Antibody Fv variants against a RidA family protein

An arginine on a helix of the target, a RidA family protein from Chloroflexota, is met by both chains of the starting antibody Fv. The site around it is mostly helical and mixes charged, polar and hydrophobic side chains.

Target sequence: MVRGAAGSRKRQTLPRGGEGDGDALINVAGQVPLDPNGNLVGENDITKQTQFVFEQISTILKAAGGSLSDVVKANIYVTDMSQYAKVAEVRNRYFAVNPPGTTFVEVSKLVKEGFMVEIEVQAAVQL

Starting Fv: VH: QVQLVQSGAEVKKPGASVKVSCKAFGYTSTHYDMHWVRQAPGQGLEWVGWIFQVLDIINYAQKFQGRVTMTRDTSISTAYMELSRLRSDDTAVYYCARGDIEEPEKEIWGQGTMVTVSS VL: DIQMTQSPSSVSASVGDRVTIACRASESIDFIVNWYQQRPGKAPQLLIYANSSLGSGVPSRFSGSGSGTDFTLTINSLQPEDFATYYCQQNSYPPYTFGGGTKLEIK

Here is the predicted structure of the unmutated complex.
């Protein structure tokens, strides 16, 4: 199945003191390389899968009034850590502005055969 | 298949501006970045700046901030680099280079444009 | 700006030799490095991207490795056409700075 941009879109105000007291916390569920028709994007191509997943995250954040530059934490799950540099190169392009803290781990499987990468993020969007 | 063709050599006086063009042929993707790199005679490569097309991000090396402007006209597949308030130490070959995020193994460089700044 | 320190600045070697060129980033974190070959009078050409992946058409005698701040380019069984200048470039965060170059001369 599908890892949609589901119900973690609720806004939460972060306690900051002073400026920034209106920040909303947006949690983006893990994004996987599926197009709207349920087809895998980038079969056997972790670079294309990663690029597609970042585009999905960007779209979700934009709909919530933010952008990739508002991401404060990213968790990246891969099925093959030997391909780390390819994933990181794409990540660093998309996070070029205000890079977040990133956790990067290898997992034995993702939910669907052919998935090489899954990414979830947390963003702090200023109101 | 992709080829970058740059404008011809320029000779400029100190204080002038130069605008170098870089036209791309054979585009197959919109997921690319365009870099500008210069090389003074007998010297190494120096990164000037880039445009990340996907997110429309433009960034310059600090030493060029305020003197360089990078633009593009997608209708004619052409990128531009303009450098103002030229000095003699801006004399260099200026290269454009295009990276493709979907095919990172295929990076294409233009032929270079010699810019000479002399009084 | 991140500084890339490349060593040696020049090296002389014979055909068939193994040559290693080092590149160090000024800041300690996950860096992604590209390597370029530039022959006299020509534009640079990509050799290695993403630390260890070969560019298109690049012979397997070239290899890249490294992590953190320390990266290397290795040329196994040096050939006459490898006579060129080699540059590393950090490819993690803009500005994407180059190392100072290593001129490889064949004895």
């Amino acid at each position: 199945m599908v890892r949609g941009a589901a119900g973690s879109r609720k806004r939460q105000t972060l306690p900051r003191g002073g400026e920034g007291d209106g920040d909303a916390l947006i949690n983006v569920a893990g994004q996987v390389p599926l197009d709207p028709n349920g087809n895998l994007v980038g079969e056997n191509d972790i670079t294309k899968q990663t690029q597609f997943v970042f585009e999905q995250i960007s779209t979700i954040l934009k709909a919530a009034g933010g952008s990739l530059s508002d991401v404060v934490k990213a968790n990246i799950y891969v099925t093959d850590m030997s391909q780390y540099a390819k994933v990181a190169e794409v990540r660093n392009r998309y996070f070029a502005v205000n890079p977040p803290g990133t956790t990067f781990v290898e997992v034995s499987k993702l939910v669907k055969e052919g998935f090489m990468v899954e990414i979830e993020v947390q963003a702090a969007v200023q109101l | 298949q992709v080829q970058l063709v740059q404008s011809g050599a320029e000779v400029k006086k100190p204080g002038a501006s130069v605008k170098v063009s870089c036209k791309a042929f054979g585009y197959t993707s919109t997921h690319y970045d365009m870099h500008w790199v210069r090389q003074a005679p007998g010297q190494g490569l120096e990164w000037v700046g880039w445009i990340f097309q996907v997110l429309d991000i433009i960034n310059y090396a600090q030493k060029f901030q305020g003197r360089v402007t990078m633009t593009r006209d997608t209708s004619i597949s052409t990128a531009y680099m303009e450098l103002s308030r030229l000095r003699s130490d801006d004399t260099a070959v200026y290269y454009c280079a295009r990276g493709d995020i979907e095919e990172p193994e295929k990076e294409i460089w233009g032929q270079g444009t010699m810019v000479t700044v002399s009084s | 700006d991140i500084q890339m320190t490349q060593s040696p600045s020049s090296v002389s070697a014979s055909v068939g030799d193994r040559v290693t060129i080092a590149c160090r980033a000024s800041e300690s974190i996950d860096f992604i490095v590209n390597w370029y070959q530039q022959r006299p009078g020509k534009a640079p050409q990509l050799l290695i991207y993403a630390n260890s992946s070969l560019g298109s058409g690049v012979p397997s005698r070239f290899s890249g490795s490294g992590s953190g701040t320390d990266f290397t380019l290795t040329i196994n069984s040096l050939q006459p056409e490898d006579f060129a200048t080699y540059y590393c470039q950090q490819n993690s965060y803009p500005p994407y700075t180059f190392g100072g170059g290593t001129k490889l001369e064949i004895k």

All structures and changes in binding described here come from computation, not measurement. Residues are numbered sequentially along each chain rather than by an antibody scheme. Antibody residues are marked heavy or light, and the rest, including that arginine, Arg93, belong to the target. Each round alters the best design so far, the incumbent, and is compared with it.

Round 1. Light Tyr96Ile replaces a CDR-L3 tyrosine that lies against target Arg93 and hydrogen-bonds to it. The substitution is predicted to weaken binding and is dropped. The variant cannot be placed reliably on the target, so its contacts are unknown, but isoleucine has neither a hydroxyl nor a ring to offer the arginine.

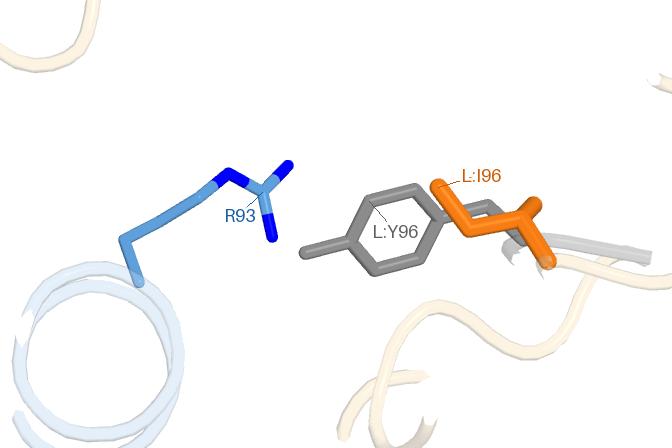
Light Tyr96Ile overlaid on the incumbent's pose beside Arg93, with the old side chain gray, the new one orange and the target blue. Each close-up shows one of several predicted models, with close polar atoms joined by dashes; some don't hold up in repeat predictions, and the text doesn't count them.

Round 2. Heavy Glu102Leu changes a CDR-H3 glutamate that rests against target Lys48. The variant is superior by the score and becomes the incumbent. Leucine keeps that contact and adds target Gln51, while heavy Ile101 shifts from Gln51 to Arg93. The glutamate showed no salt bridge to the lysine, so a nonpolar group may cover this surface without the cost of desolvating a charge.

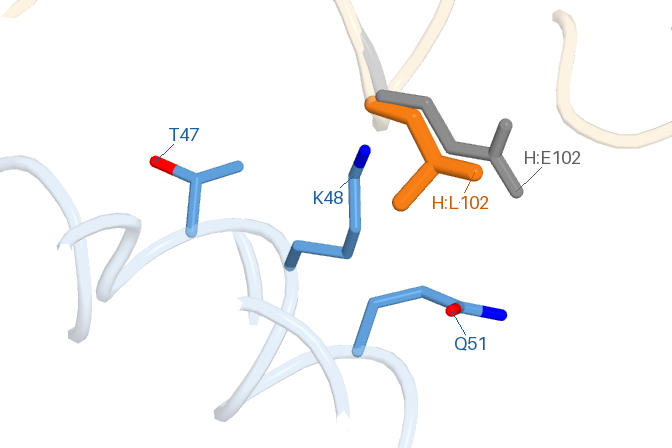
Heavy Glu102Leu with target Thr47, Lys48 and Gln51, the earlier binder overlaid on the variant's pose.

Round 3. Heavy Ile101Thr alters the neighboring residue, which sits against target Val90, Arg93 and Tyr94. By the model, this variant is less likely to bind, and isoleucine stays. Threonine only grazes target Thr47, and is probably too small and polar to cover the largely hydrophobic patch.

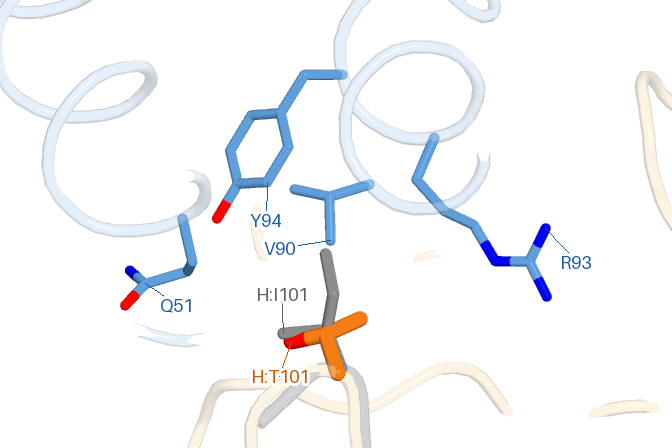
Heavy Ile101Thr with target Gln51, Val90, Arg93 and Tyr94.

Round 4. Heavy Phe52Met exchanges a CDR-H2 ring touching target Arg93 and Tyr94 for a flexible chain. It is predicted to destabilize the complex greatly and is not kept. Methionine reaches only Arg93, and heavy Ile101 loses its own contact with that residue. A flat, rigid ring likely supports the packing around the arginine in a way that hydrophobicity alone cannot.

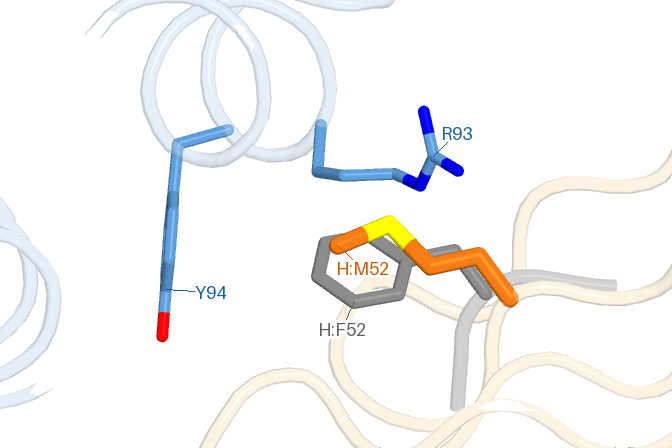
Heavy Phe52Met beside target Arg93 and Tyr94.

Round 5. Light Asn91Arg replaces a CDR-L3 amide that hydrogen-bonds to target Glu89 and Arg93. The result is inferior by the score, so the incumbent stands. The new arginine brings its positive charge close to target Arg93. Repulsion is a plausible cause, along with the loss of a neutral group able to bond to both an acid and a base.

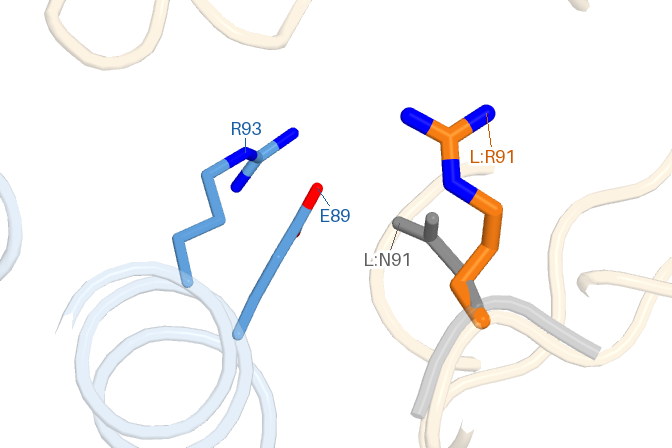
Light Asn91Arg with target Glu89 and Arg93.

Round 6. Light Ala50Trp/Tyr96Glu changes a CDR-L2 alanine lying against target Ala85 and Lys86, together with the tyrosine bonded to Arg93. The pair is predicted to weaken binding sharply and is discarded. No dependable bound arrangement emerges. Tryptophan may crowd the helix, and the tyrosine ring is lost as in round 1, but the two effects cannot be separated.

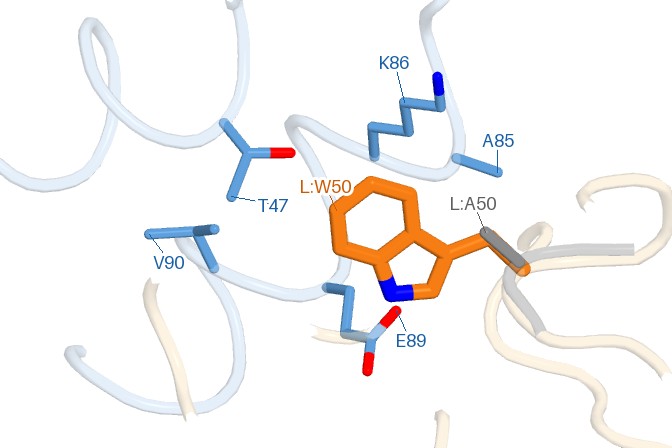
Light Ala50Trp overlaid on the incumbent's pose, near target Ala85, Lys86, Glu89 and Val90.

Round 7. Heavy Phe52His/light Pro95Leu alters the ring against target Arg93 and Tyr94 and a CDR-L3 proline with no consistent target contact. The model makes this variant far less likely to bind, and neither substitution is retained. Its position on the target is uncertain. Histidine may be too small and polar to stand in for phenylalanine, and removing the proline may reshape the light-chain loop.

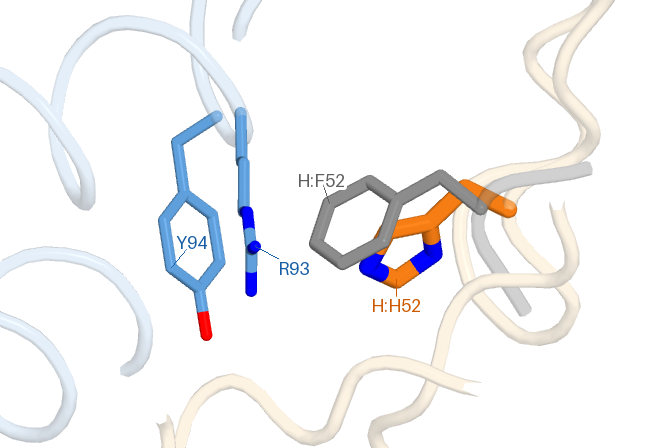
Heavy Phe52His with target Arg93 and Tyr94.

Round 8. Light Ile32Phe enlarges a CDR-L1 residue that contacts target Ala88 and Glu89. Predicted binding is essentially unchanged, and the incumbent remains. Phenylalanine keeps both contacts and extends to target Asn92. Gains and losses elsewhere may cancel: heavy Ile101, for instance, picks up target Gln51 but leaves Val90.

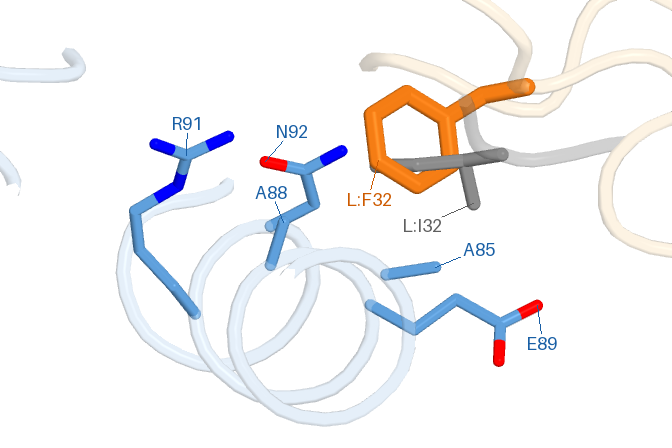
Light Ile32Phe with target Ala85, Ala88, Glu89, Arg91 and Asn92.

Round 9. Heavy Trp50Asp/light Tyr93Leu replaces two aromatics. The tryptophan touches target Arg93 and Ala96, while the tyrosine hydrogen-bonds to target Asn92 and lies against it, Ala96 and Pro99. Together they are predicted to destabilize the complex once substituted, so both aromatics stay. Neither new residue holds a steady contact, suggesting that the shorter side chains cannot span the gap, although aspartate in principle complements arginine.

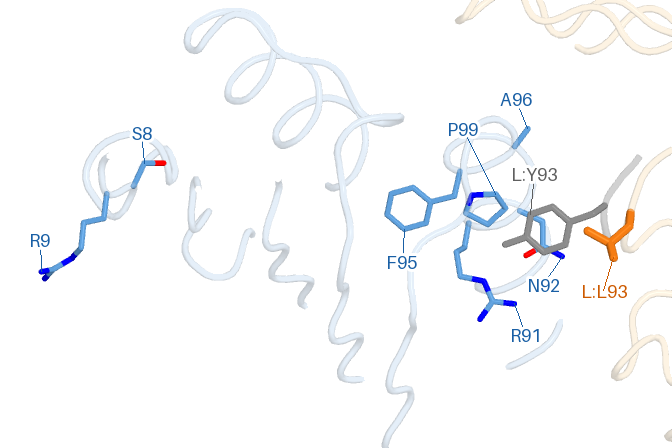
Light Tyr93Leu amid target residues including Asn92, Ala96 and Pro99.

Round 10. Light Ser92Gly changes a CDR-L3 serine that hydrogen-bonds to target Asn92 through both backbone and side chain. This is predicted to strengthen binding and is carried forward. The backbone bond persists, and light Asp30 now bonds to Asn92, though a few heavy-chain contacts lapse. Glycine may give the loop freedom to settle, or leave room for the aspartate.

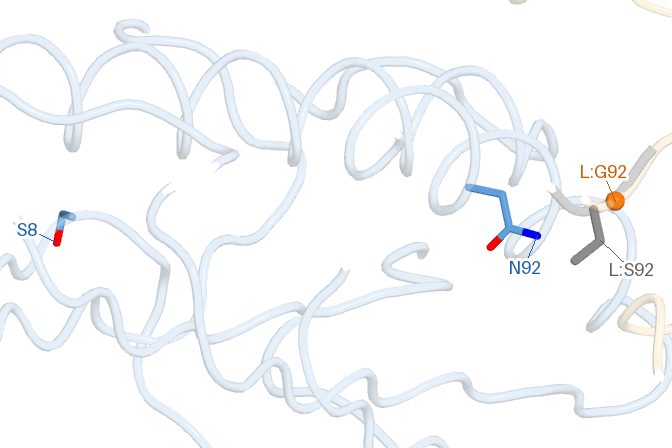
Light Ser92Gly with target Ser8 and Asn92.

Round 11. Heavy Val54Pro substitutes a CDR-H2 valine resting on target Tyr94. The two designs are about level by the score, and valine is retained. Proline touches the same tyrosine, so either compact nonpolar residue seems to serve. Added contacts elsewhere, including one from heavy Phe52 to Tyr94, bring no evident benefit.

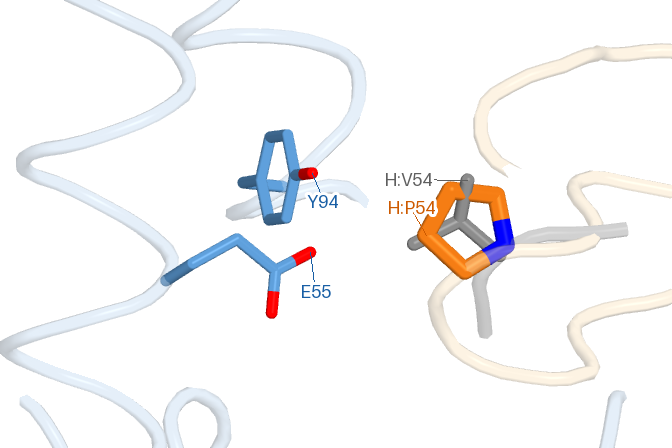
Heavy Val54Pro with target Glu55 and Tyr94.

Round 12. Light Ile32Val/Pro94Gly shortens the residue against target Ala88 and Glu89 and replaces a CDR-L3 proline that has no regular target partner. The variant is inferior by the score and is set aside. Valine touches the same residues and glycine gains no partner, so the contacts do not explain the result. A second consecutive glycine might leave the loop too flexible.

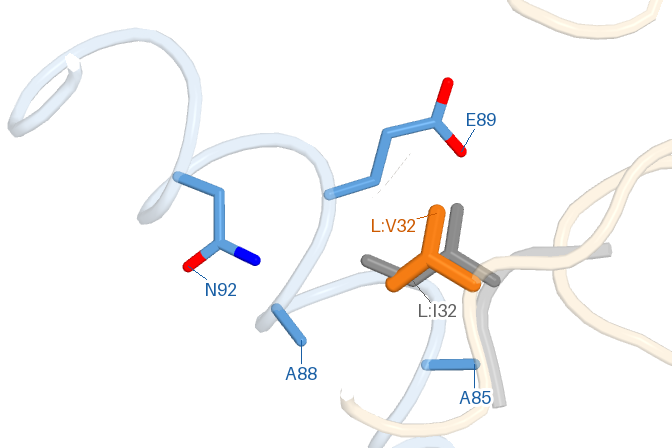
Light Ile32Val with target Ala85, Ala88, Glu89 and Asn92.

Round 13. Heavy His31Ser/light Tyr93His changes a CDR-H1 histidine that brushes target Gln51 and the tyrosine lying against target Asn92. Binding is predicted to weaken, leaving the incumbent in place. Serine makes no lasting contact, and the new histidine scarcely reaches Asn92. As in round 9, losing the tyrosine's broad ring may matter, but neither round isolates it.

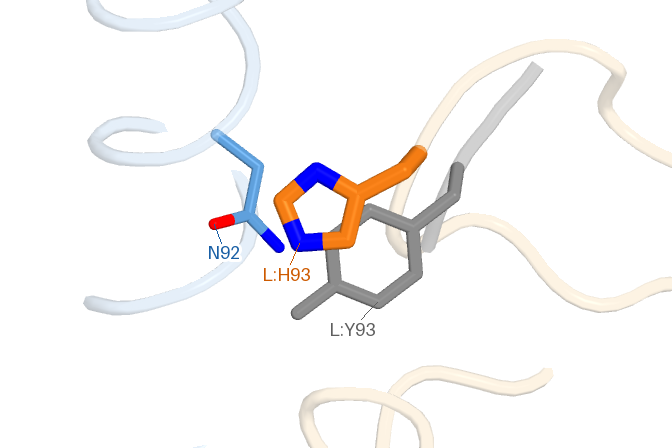
Light Tyr93His beside target Asn92.

Round 14. Heavy Asp33Glu/Ile101Leu lengthens the CDR-H1 acid salt-bridged to target Arg93 and reshapes the residue against Val90, Arg93 and Tyr94. The pair is predicted to stabilize the complex, and both are kept. Glutamate preserves the bridge, and leucine adds target Gln51 to the earlier contacts. Heavy His31 gains a hydrogen bond to Gln51, and light Asn91 a backbone one with Arg93. Longer reach, different branching or both may improve the fit.

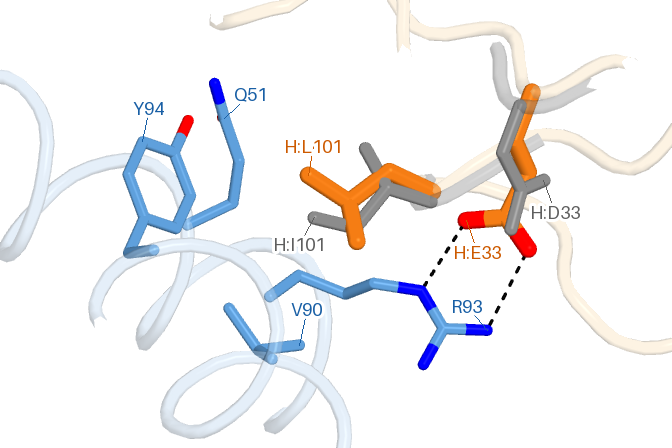
Heavy Asp33Glu/Ile101Leu with target Gln51, Val90, Arg93 and Tyr94.

The best design overall carries heavy Asp33Glu/Ile101Leu/Glu102Leu and light Ser92Gly. It is far superior to the start by the score, and its interface is modelled with confidence.

Final Fv: VH: QVQLVQSGAEVKKPGASVKVSCKAFGYTSTHYEMHWVRQAPGQGLEWVGWIFQVLDIINYAQKFQGRVTMTRDTSISTAYMELSRLRSDDTAVYYCARGDLLEPEKEIWGQGTMVTVSS VL: DIQMTQSPSSVSASVGDRVTIACRASESIDFIVNWYQQRPGKAPQLLIYANSSLGSGVPSRFSGSGSGTDFTLTINSLQPEDFATYYCQQNGYPPYTFGGGTKLEIK

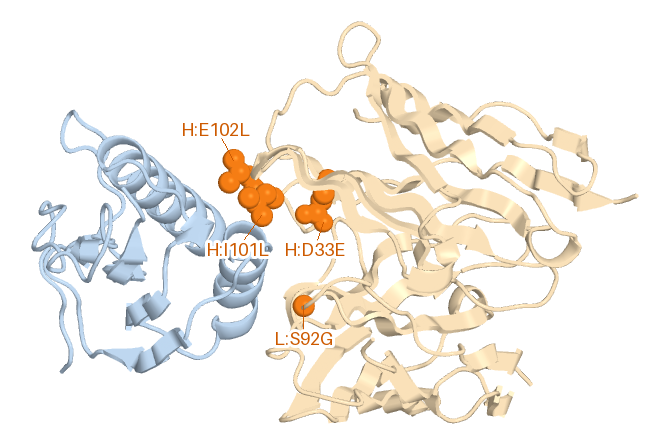
The whole final complex, with the target pale blue, the binder pale orange and side chains that differ from the start as orange spheres.

The predictions favor a binder that surrounds target Arg93 with an acid at heavy 33, aromatic rings at heavy 50 and 52, and hydrogen bonds from light Asn91 and light Tyr96. Beside this cluster, they favor leucine-sized hydrophobic residues at heavy 101 and 102, covering target Lys48, Gln51, Val90 and Tyr94. Target Asn92 appears best served by glycine at light 92, with light Asp30 and probably light Tyr93 alongside. There is some latitude at heavy 54, which accepts proline, and at light 32, which accepts phenylalanine.

The predictions argue against a positive charge near target Arg93, a small polar residue at heavy 101, and giving up heavy Phe52 or light Tyr96. Bulk at light 50 and loss of the CDR-L3 prolines also look unfavorable, though that evidence comes only from paired substitutions.